# Mutating a nanobody against an anti-sigma factor antagonist

The target was an anti-sigma factor antagonist: MTGEEAVVTTTAEGNVTVVGLHGEMDEDSAPLLARALAQAVEGGPRTVVDLSGADFVDSSVLHALLRAQRAHAAAGRTLVLAGPFHTGVRRLFEVTGAGTVFRMADSLATAMTC

The starting nanobody, numbered sequentially rather than by an antibody scheme, was: QLQLQESGPGLVKPSETLSLTCTVSGGSIFDGISLWGWIRQPPGKGLEWIGHILFGIITKYNPSLENRVTISVDTSKNQFSLKLSSVTAADTAVYYCARMSPTGGSGLYFDVRGQGTLVTVSS

This is the structural model for those sequences.
């Protein structure tokens, strides 16, 4: 447990929107992520959610990511989750089985093109 | 108040398919963040996780059972089900349906579960 404040950032990298998650992401921060991803789906063909700064992710955040995946798919857009994934975050995806529905990359650089 | 109740035949013949239904009342199986699943306890043994379904579509199964297990959802009836094919006497157990949640660490816990139903595999 790091205790860092949860932050959601959005930047443009060419035609890719990068949404960065930082700190412990939980139900208090899930609405911030949901808003950022709702805007990102309108901003271009590819959104990368950079999870490398996320120390913790819970089921509320996972739900927000799944809703964003569905919205991107409906719009014909691509959503990619970028690591490296913190051990606890990787375990959440593994234990739930949710990793099977996301395009995931071990780095931001890979997520930009895959 | 959320309640889960197992139903299905208590006796299944070897090589056939065990089929159970869990009826959920007092809440929706599509409340968005819950895992719904099945566990079992063979006579004299500990609990064994069978599998779960997330958001009604994402399944994960115990690797030792995965080629014989299907978990599915009937949204119109607020129910989810278990099918376990090609059963043998080793599948005799008390079967429980459960709502499960990821822990803050690395596992699952079963925060609500049904009363359990004994299924015997016998000729």
């Amino acid at each position: 447990m790091t205790g860092e404040e949860a932050v959601v950032t959005t930047t443009a990298e060419g035609n890719v929107t990068v949404v960065g998650l930082h700190g412990e992401m939980d139900e208090d921060s899930a609405p911030l992520l949901a808003r950022a991803l709702a805007q990102a789906v309108e901003g271009g063909p590819r959104t990368v959610v950079d999870l490398s700064g996320a120390d913790f992710v819970d089921s509320s955040v996972l739900h927000a990511l799944l809703r964003a995946q569905r919205a991107h798919a409906a719009a014909g857009r691509t959503l990619v989750l970028a690591g490296p994934f913190h051990t606890g975050v990787r375990r959440l995806f593994e234990v739930t089985g949710a990793g099977t529905v996301f395009r995931m990359a071990d780095s931001l650089a890979t997520a930009m093109t895959c | 108040q959320l309640q889960l109740q197992e139903s299905g035949p208590g006796l299944v013949k070897p090589s056939e398919t065990l089929s159970l239904t869990c009826t959920v009342s007092g809440g929706s199986i599509f409340d968005g963040i819950s895992l719904w699943g099945w566990i079992r306890q063979p006579p004299g043994k500990g609990l064994e996780w069978i599998g779960h379904i997330l958001f009604g579509i994402i399944t994960k199964y115990n690797p030792s059972l995965e080629n014989r297990v299907t978990i599915s959802v009937d949204t119109s009836k607020n129910q989810f089900s278990l099918k376990l094919s090609s059963v043998t006497a080793a599948d005799t157990a008390v079967y429980y349906c459960a709502r499960m949640s990821p822990t803050g660490g690395s596992g699952l816990y079963f925060d609500v579960r049904g009363q359990g139903t004994l299924v015997t595999v016998s000729s």

Every structure and every effect on binding below was computed, not measured.

## Ile29Val + Phe55Asp + Gly104Arg

Engineered into the starting nanobody, Ile29Val + Phe55Asp + Gly104Arg tightened predicted binding. In CDR2, Phe55 had rested against the target's His63 and Leu66, whereas Asp55 formed a salt bridge with its Arg70. In CDR3, Arg104 reached the target's Glu24 and Phe56, where glycine had made no lasting contact. Binder residue 29 stayed off the interface. The new charge pairs probably helped, and all three mutations entered the running best.

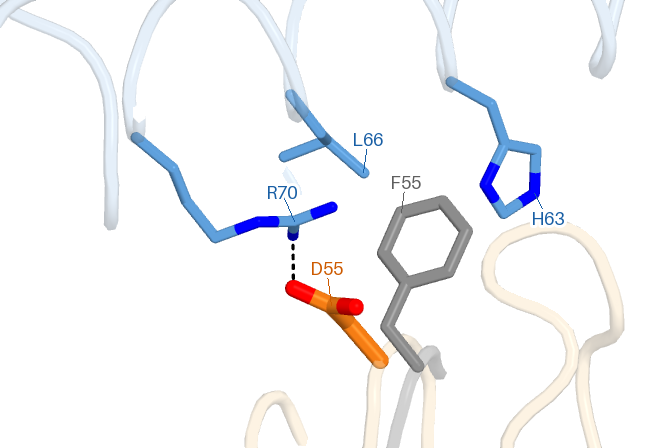
Phe55Asp beside target His63, Leu66 and Arg70, with the old side chain gray, the new one orange and target residues blue. Dashes in these pictures mark polar contacts in a single prediction; a bond that most other predictions lack is treated as absent in the text.

## Ile33Ser

The binder bearing Ile33Ser was predicted to stick about as well as the running best. This CDR1 residue traded contact with the target's His63 for its Ser59, suggesting that hydrophobic bulk was dispensable here. Ile33 stayed.

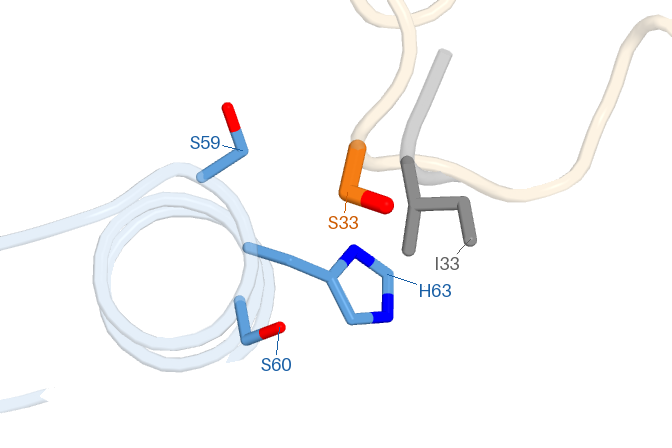
Ile33Ser beside target Ser59, Ser60 and His63.

## Ser101Arg + Gly105Ser + Ser106Ile

With Ser101Arg + Gly105Ser + Ser106Ile, the target was expected to be held about equally tightly. Arg101 only grazed the target's Glu27 and Ser59. Ser105 and Ile106 merely brushed target Arg91, against which Ser106 had packed. New contacts elsewhere, with target His63 and Arg67, brought no net benefit, and the mutant was dropped.

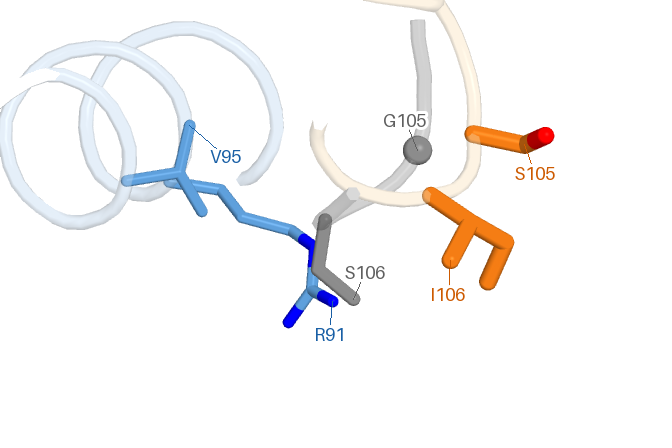
Ser106Ile and Gly105Ser near target Arg91 and Val95.

## Gly32His + His52Ser + Asp55Trp

Modelling Gly32His + His52Ser + Asp55Trp suggested far poorer binding. The mutant could not be placed reliably on the target, so its contacts were unknown. Previously, His52 had hydrogen-bonded to the backbone of target Val95 and Thr96, and Asp55 had paired with target Arg70. A short serine and an uncharged tryptophan plausibly gave up both anchors. Nothing was kept.

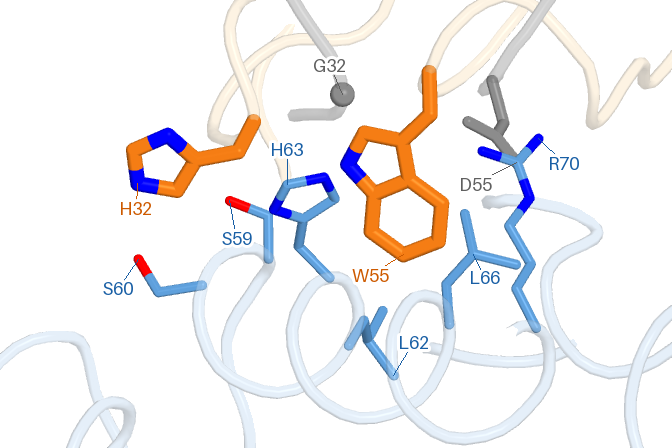
Asp55Trp and Gly32His with target Ser59, His63, Leu66 and Arg70.

## Gly32His + Asp55Thr

When the binder carried Gly32His + Asp55Thr, its predicted affinity fell, again without a trustworthy bound structure. Threonine lacked the charge to pair with target Arg70, and histidine may have crowded target His63, which Gly32 had skimmed. Either could have been responsible, and both were discarded.

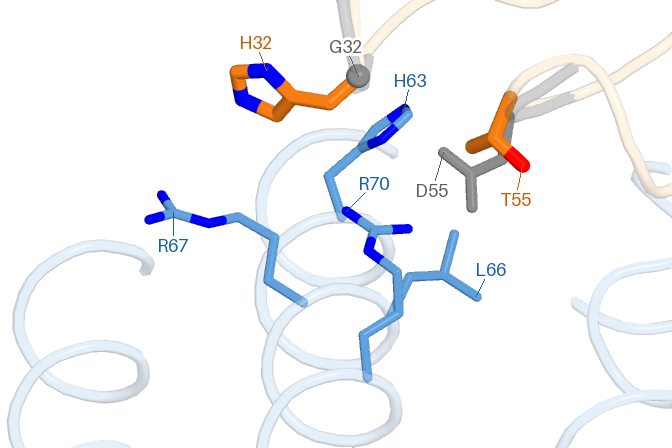
Gly32His + Asp55Thr laid onto the earlier design's pose, near target His63, Leu66, Arg67 and Arg70.

## Ile33Ala + Leu54Phe + Gly107Arg

Built into the running best, Ile33Ala + Leu54Phe + Gly107Arg roughly preserved predicted binding. Leu54 had touched the target's Leu66, and Phe54 added its Ser59 and Leu62. Ala33 exchanged target His63 for Ser60 and a backbone hydrogen bond to Ser59, while Arg107 found no stable partner. Despite the extra contacts, the running best stood.

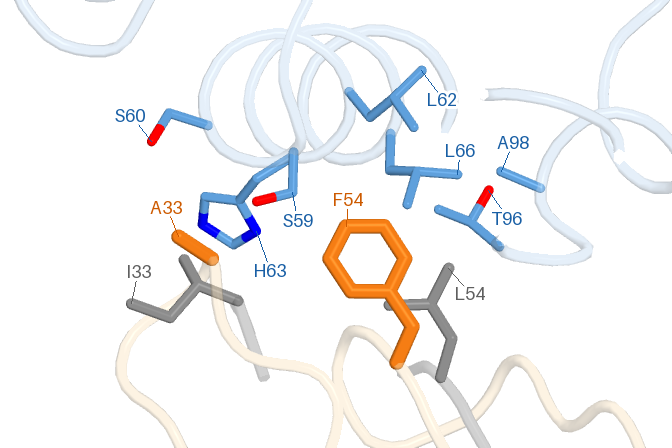
Leu54Phe and Ile33Ala near target Ser59, Ser60, Leu62 and Leu66.

## Arg104Leu

The binder bearing Arg104Leu was predicted to stick worse than the running best. Leucine lost both the salt bridge to target Glu24 and the packing against target Phe56. This single mutation isolated the value of Arg104, which probably lay in combining long reach with positive charge. Arginine was retained.

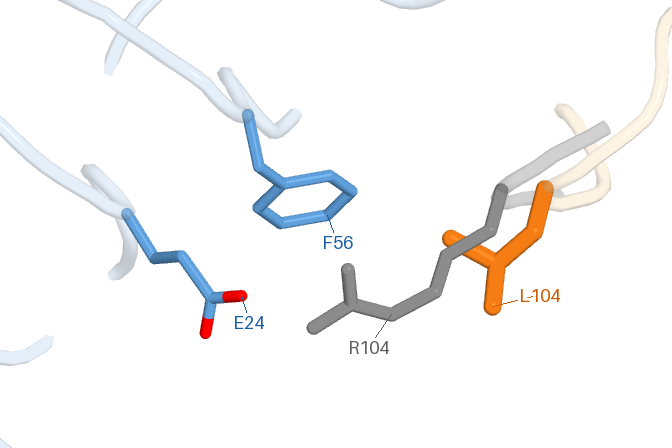
Arg104Leu beside target Glu24 and Phe56.

## Phe30Ser + Leu54Phe

With Phe30Ser + Leu54Phe, the target was expected to be held more tightly. Where leucine had met only target Leu66, the broader Phe54 ring also covered Ser59, Leu62 and Ala98, although the binder's His52 lost its hydrogen bond to target Thr96. Binder residue 30 made no lasting contact in either form. The ring was the tempting explanation, but it had also appeared in a neutral mutant, so the credit belonged to the pair. Both were carried forward.

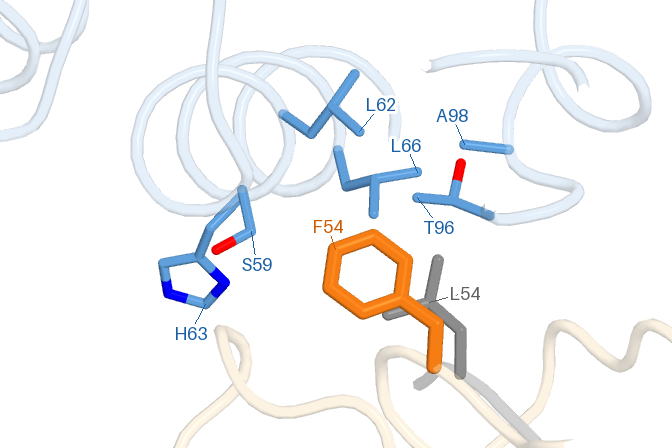
Leu54Phe among target Ser59, Leu62, Leu66 and Ala98.

## Ile33Ala + Thr103Asp + Ser106Gly

Calculations on Ile33Ala + Thr103Asp + Ser106Gly suggested essentially unchanged binding. Ala33 lost packing against target Ser60 and His63 but kept the backbone hydrogen bond to Ser59. Asp103 stayed off the target, and Gly106 was as peripheral as serine. Binder His52 regained its bond to target Thr96, perhaps offsetting the lost packing. The mutant was set aside.

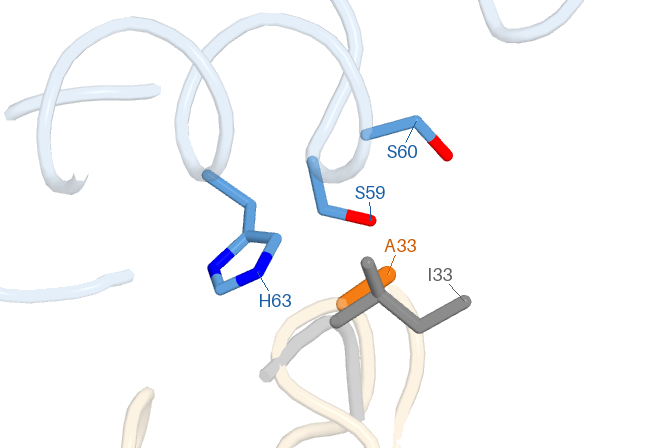
Ile33Ala beside target Ser59, Ser60 and His63.

## Ile33Leu + Asp55His + Arg104His

When the binder carried Ile33Leu + Asp55His + Arg104His, its computed affinity fell sharply. Leu33 reproduced isoleucine's contacts. His55 lay against target His63 and Leu66 without bridging to Arg70, and His104 let go of target Glu24 and Phe56. Replacing both charged anchors with mostly neutral histidines was the likeliest cause, and the mutant was rejected.

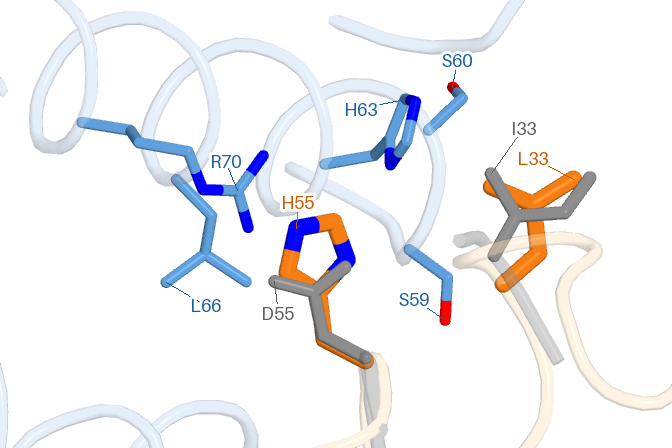
Ile33Leu and Asp55His near target Ser59, His63, Leu66 and Arg70.

## Asp55Glu + Ile58Asn

Introduced into the running best, Asp55Glu + Ile58Asn greatly loosened predicted binding and left no dependable binding geometry. Ile58 had covered the target's Leu66, Gly97, Ala98 and Val101, a nonpolar patch presumably ill suited to asparagine. Glu55 kept its charge, but its extra length may have disturbed the pairing with target Arg70. Neither was kept.

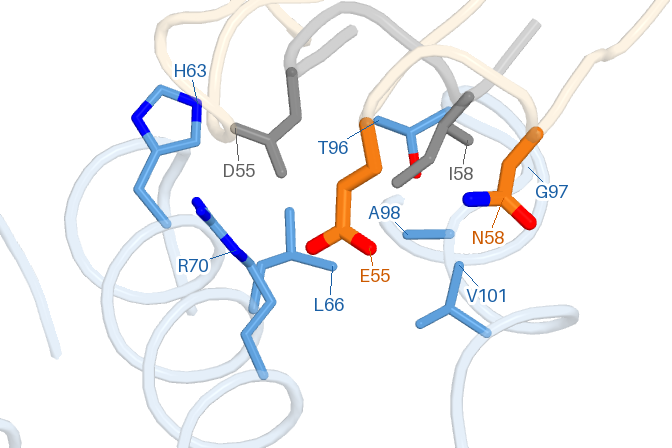
Ile58Asn and Asp55Glu with target Leu66, Arg70, Gly97, Ala98 and Val101.

## Gly56Thr + Pro102Val + Thr103Asp

The binder bearing Gly56Thr + Pro102Val + Thr103Asp was predicted to stick better than the running best, and replaced it. Val102 kept proline's contact with target Leu92 and added Val95, while binder residues 56 and 103 remained without stable partners. Better hydrophobic coverage or altered loop shape might have helped, but no mutation was tested alone.

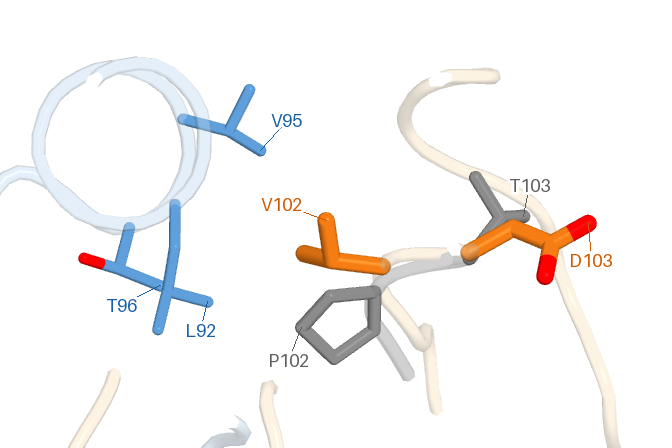
Pro102Val and Thr103Asp near target Leu92, Val95 and Thr96.

## Met100Glu

With Met100Glu, the target was expected to be held more tightly. Neither side chain made lasting contact, so the effect was presumably indirect. Binder His52 shifted its packing from target Val95 to Thr96 and recovered the hydrogen bond there, while binder Val102 moved from target Val95 to Phe56. The contacts did not reveal why glutamate prompted this. It was carried forward.

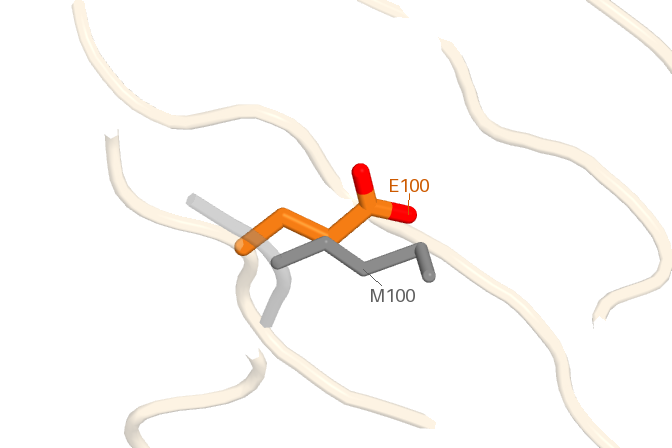
Met100Glu, with no target residue close enough to be drawn.

## Ser106Tyr + Gly107Arg

Modelling Ser106Tyr + Gly107Arg suggested poorer binding. Ser106 had hydrogen-bonded to the backbone of target Gly88. Tyr106 bonded to that of target Val57 instead and spread over Phe56, Gly88, Arg91 and Leu92, while Arg107 engaged nothing steadily. Meanwhile, binder Val102 lost target Phe56 and Asp58, and binder Phe54 lost target Ala98. The tyrosine may have displaced more useful contacts, and the pair was dropped.

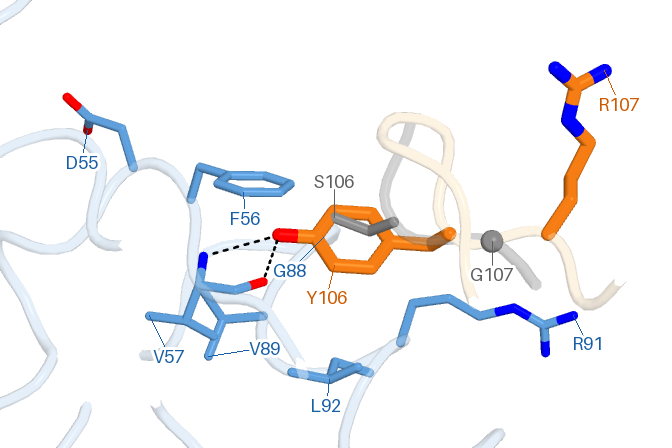
Ser106Tyr + Gly107Arg near target Phe56, Val57, Gly88, Arg91 and Leu92.

## Ile58Val + Ser106Ile

When the binder carried Ile58Val + Ser106Ile, its predicted affinity held about steady. Val58 kept target Leu66 and Gly97 but no longer reached Ala98 or Val101, and Ile106 lost target Gly88. A new hydrogen bond from binder Asp55 to target His63 may have compensated. A smaller hydrophobe at 58 seemed tolerable, but the running best stood.

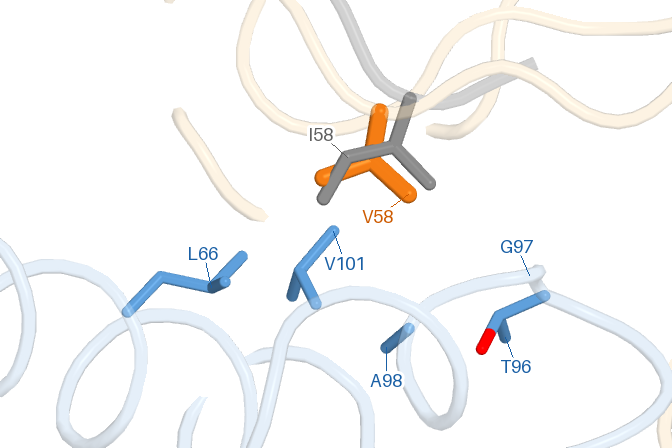
Ile58Val beside target Leu66, Gly97, Ala98 and Val101.

## Leu35Asn

Engineered into the running best, Leu35Asn greatly loosened predicted binding. Leucine had sat against target Thr96, whereas asparagine only grazed it and Ser59. Binder Ile33, Phe54 and Val102 also lost packing, suggesting that this nonpolar CDR1 residue supported all three loops. Leu35 stayed.

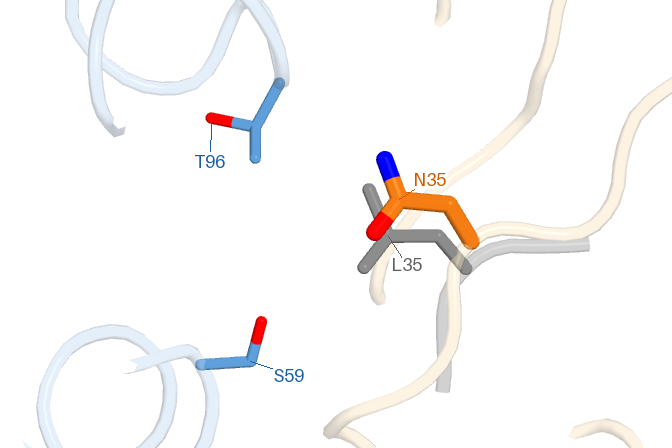
Leu35Asn beside target Ser59 and Thr96.

## The final design and what the target wanted

The overall best carried Ile29Val + Phe30Ser + Leu54Phe + Phe55Asp + Gly56Thr + Met100Glu + Pro102Val + Thr103Asp + Gly104Arg. It had a confidently modelled interface and was predicted to bind far better than the starting nanobody.

Its sequence was: QLQLQESGPGLVKPSETLSLTCTVSGGSVSDGISLWGWIRQPPGKGLEWIGHIFDTIITKYNPSLENRVTISVDTSKNQFSLKLSSVTAADTAVYYCARESVDRGSGLYFDVRGQGTLVTVSS

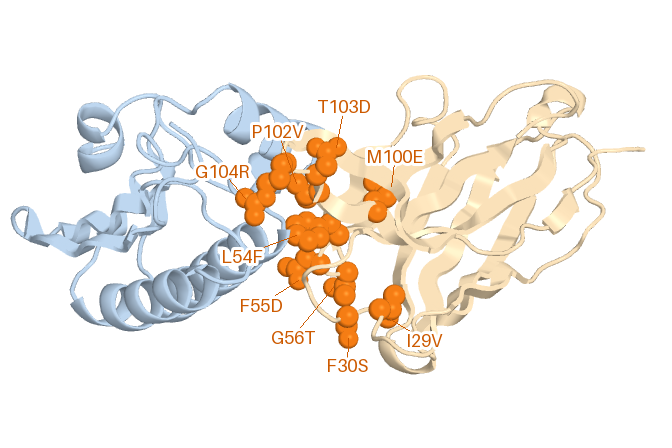
The final complex, with the target pale blue, the binder pale orange and side chains that differ from the start as orange spheres.

The predictions favored a nonpolar core: binder Phe54 and Ile58 around target Leu66 and Ala98, and binder Leu35, Val102 and Leu108 on target Thr96, Leu92 and Val95, respectively. They also favored two charged anchors, binder Asp55 facing target Arg70 and binder Arg104 facing target Glu24 and Asp26. The binder's polar His52, Lys60 and Ser106 hydrogen-bonded to the target's backbone, and its Glu100 helped without steady contact. Binder position 33 tolerated both small and aliphatic side chains.

The predictions argued most clearly against asparagine at binder position 35 and leucine at 104. Less directly, through combined mutations, they disfavored replacing the binder's Asp55 or His52, making its position 58 polar, or putting a large aromatic at 106, even one that added contacts.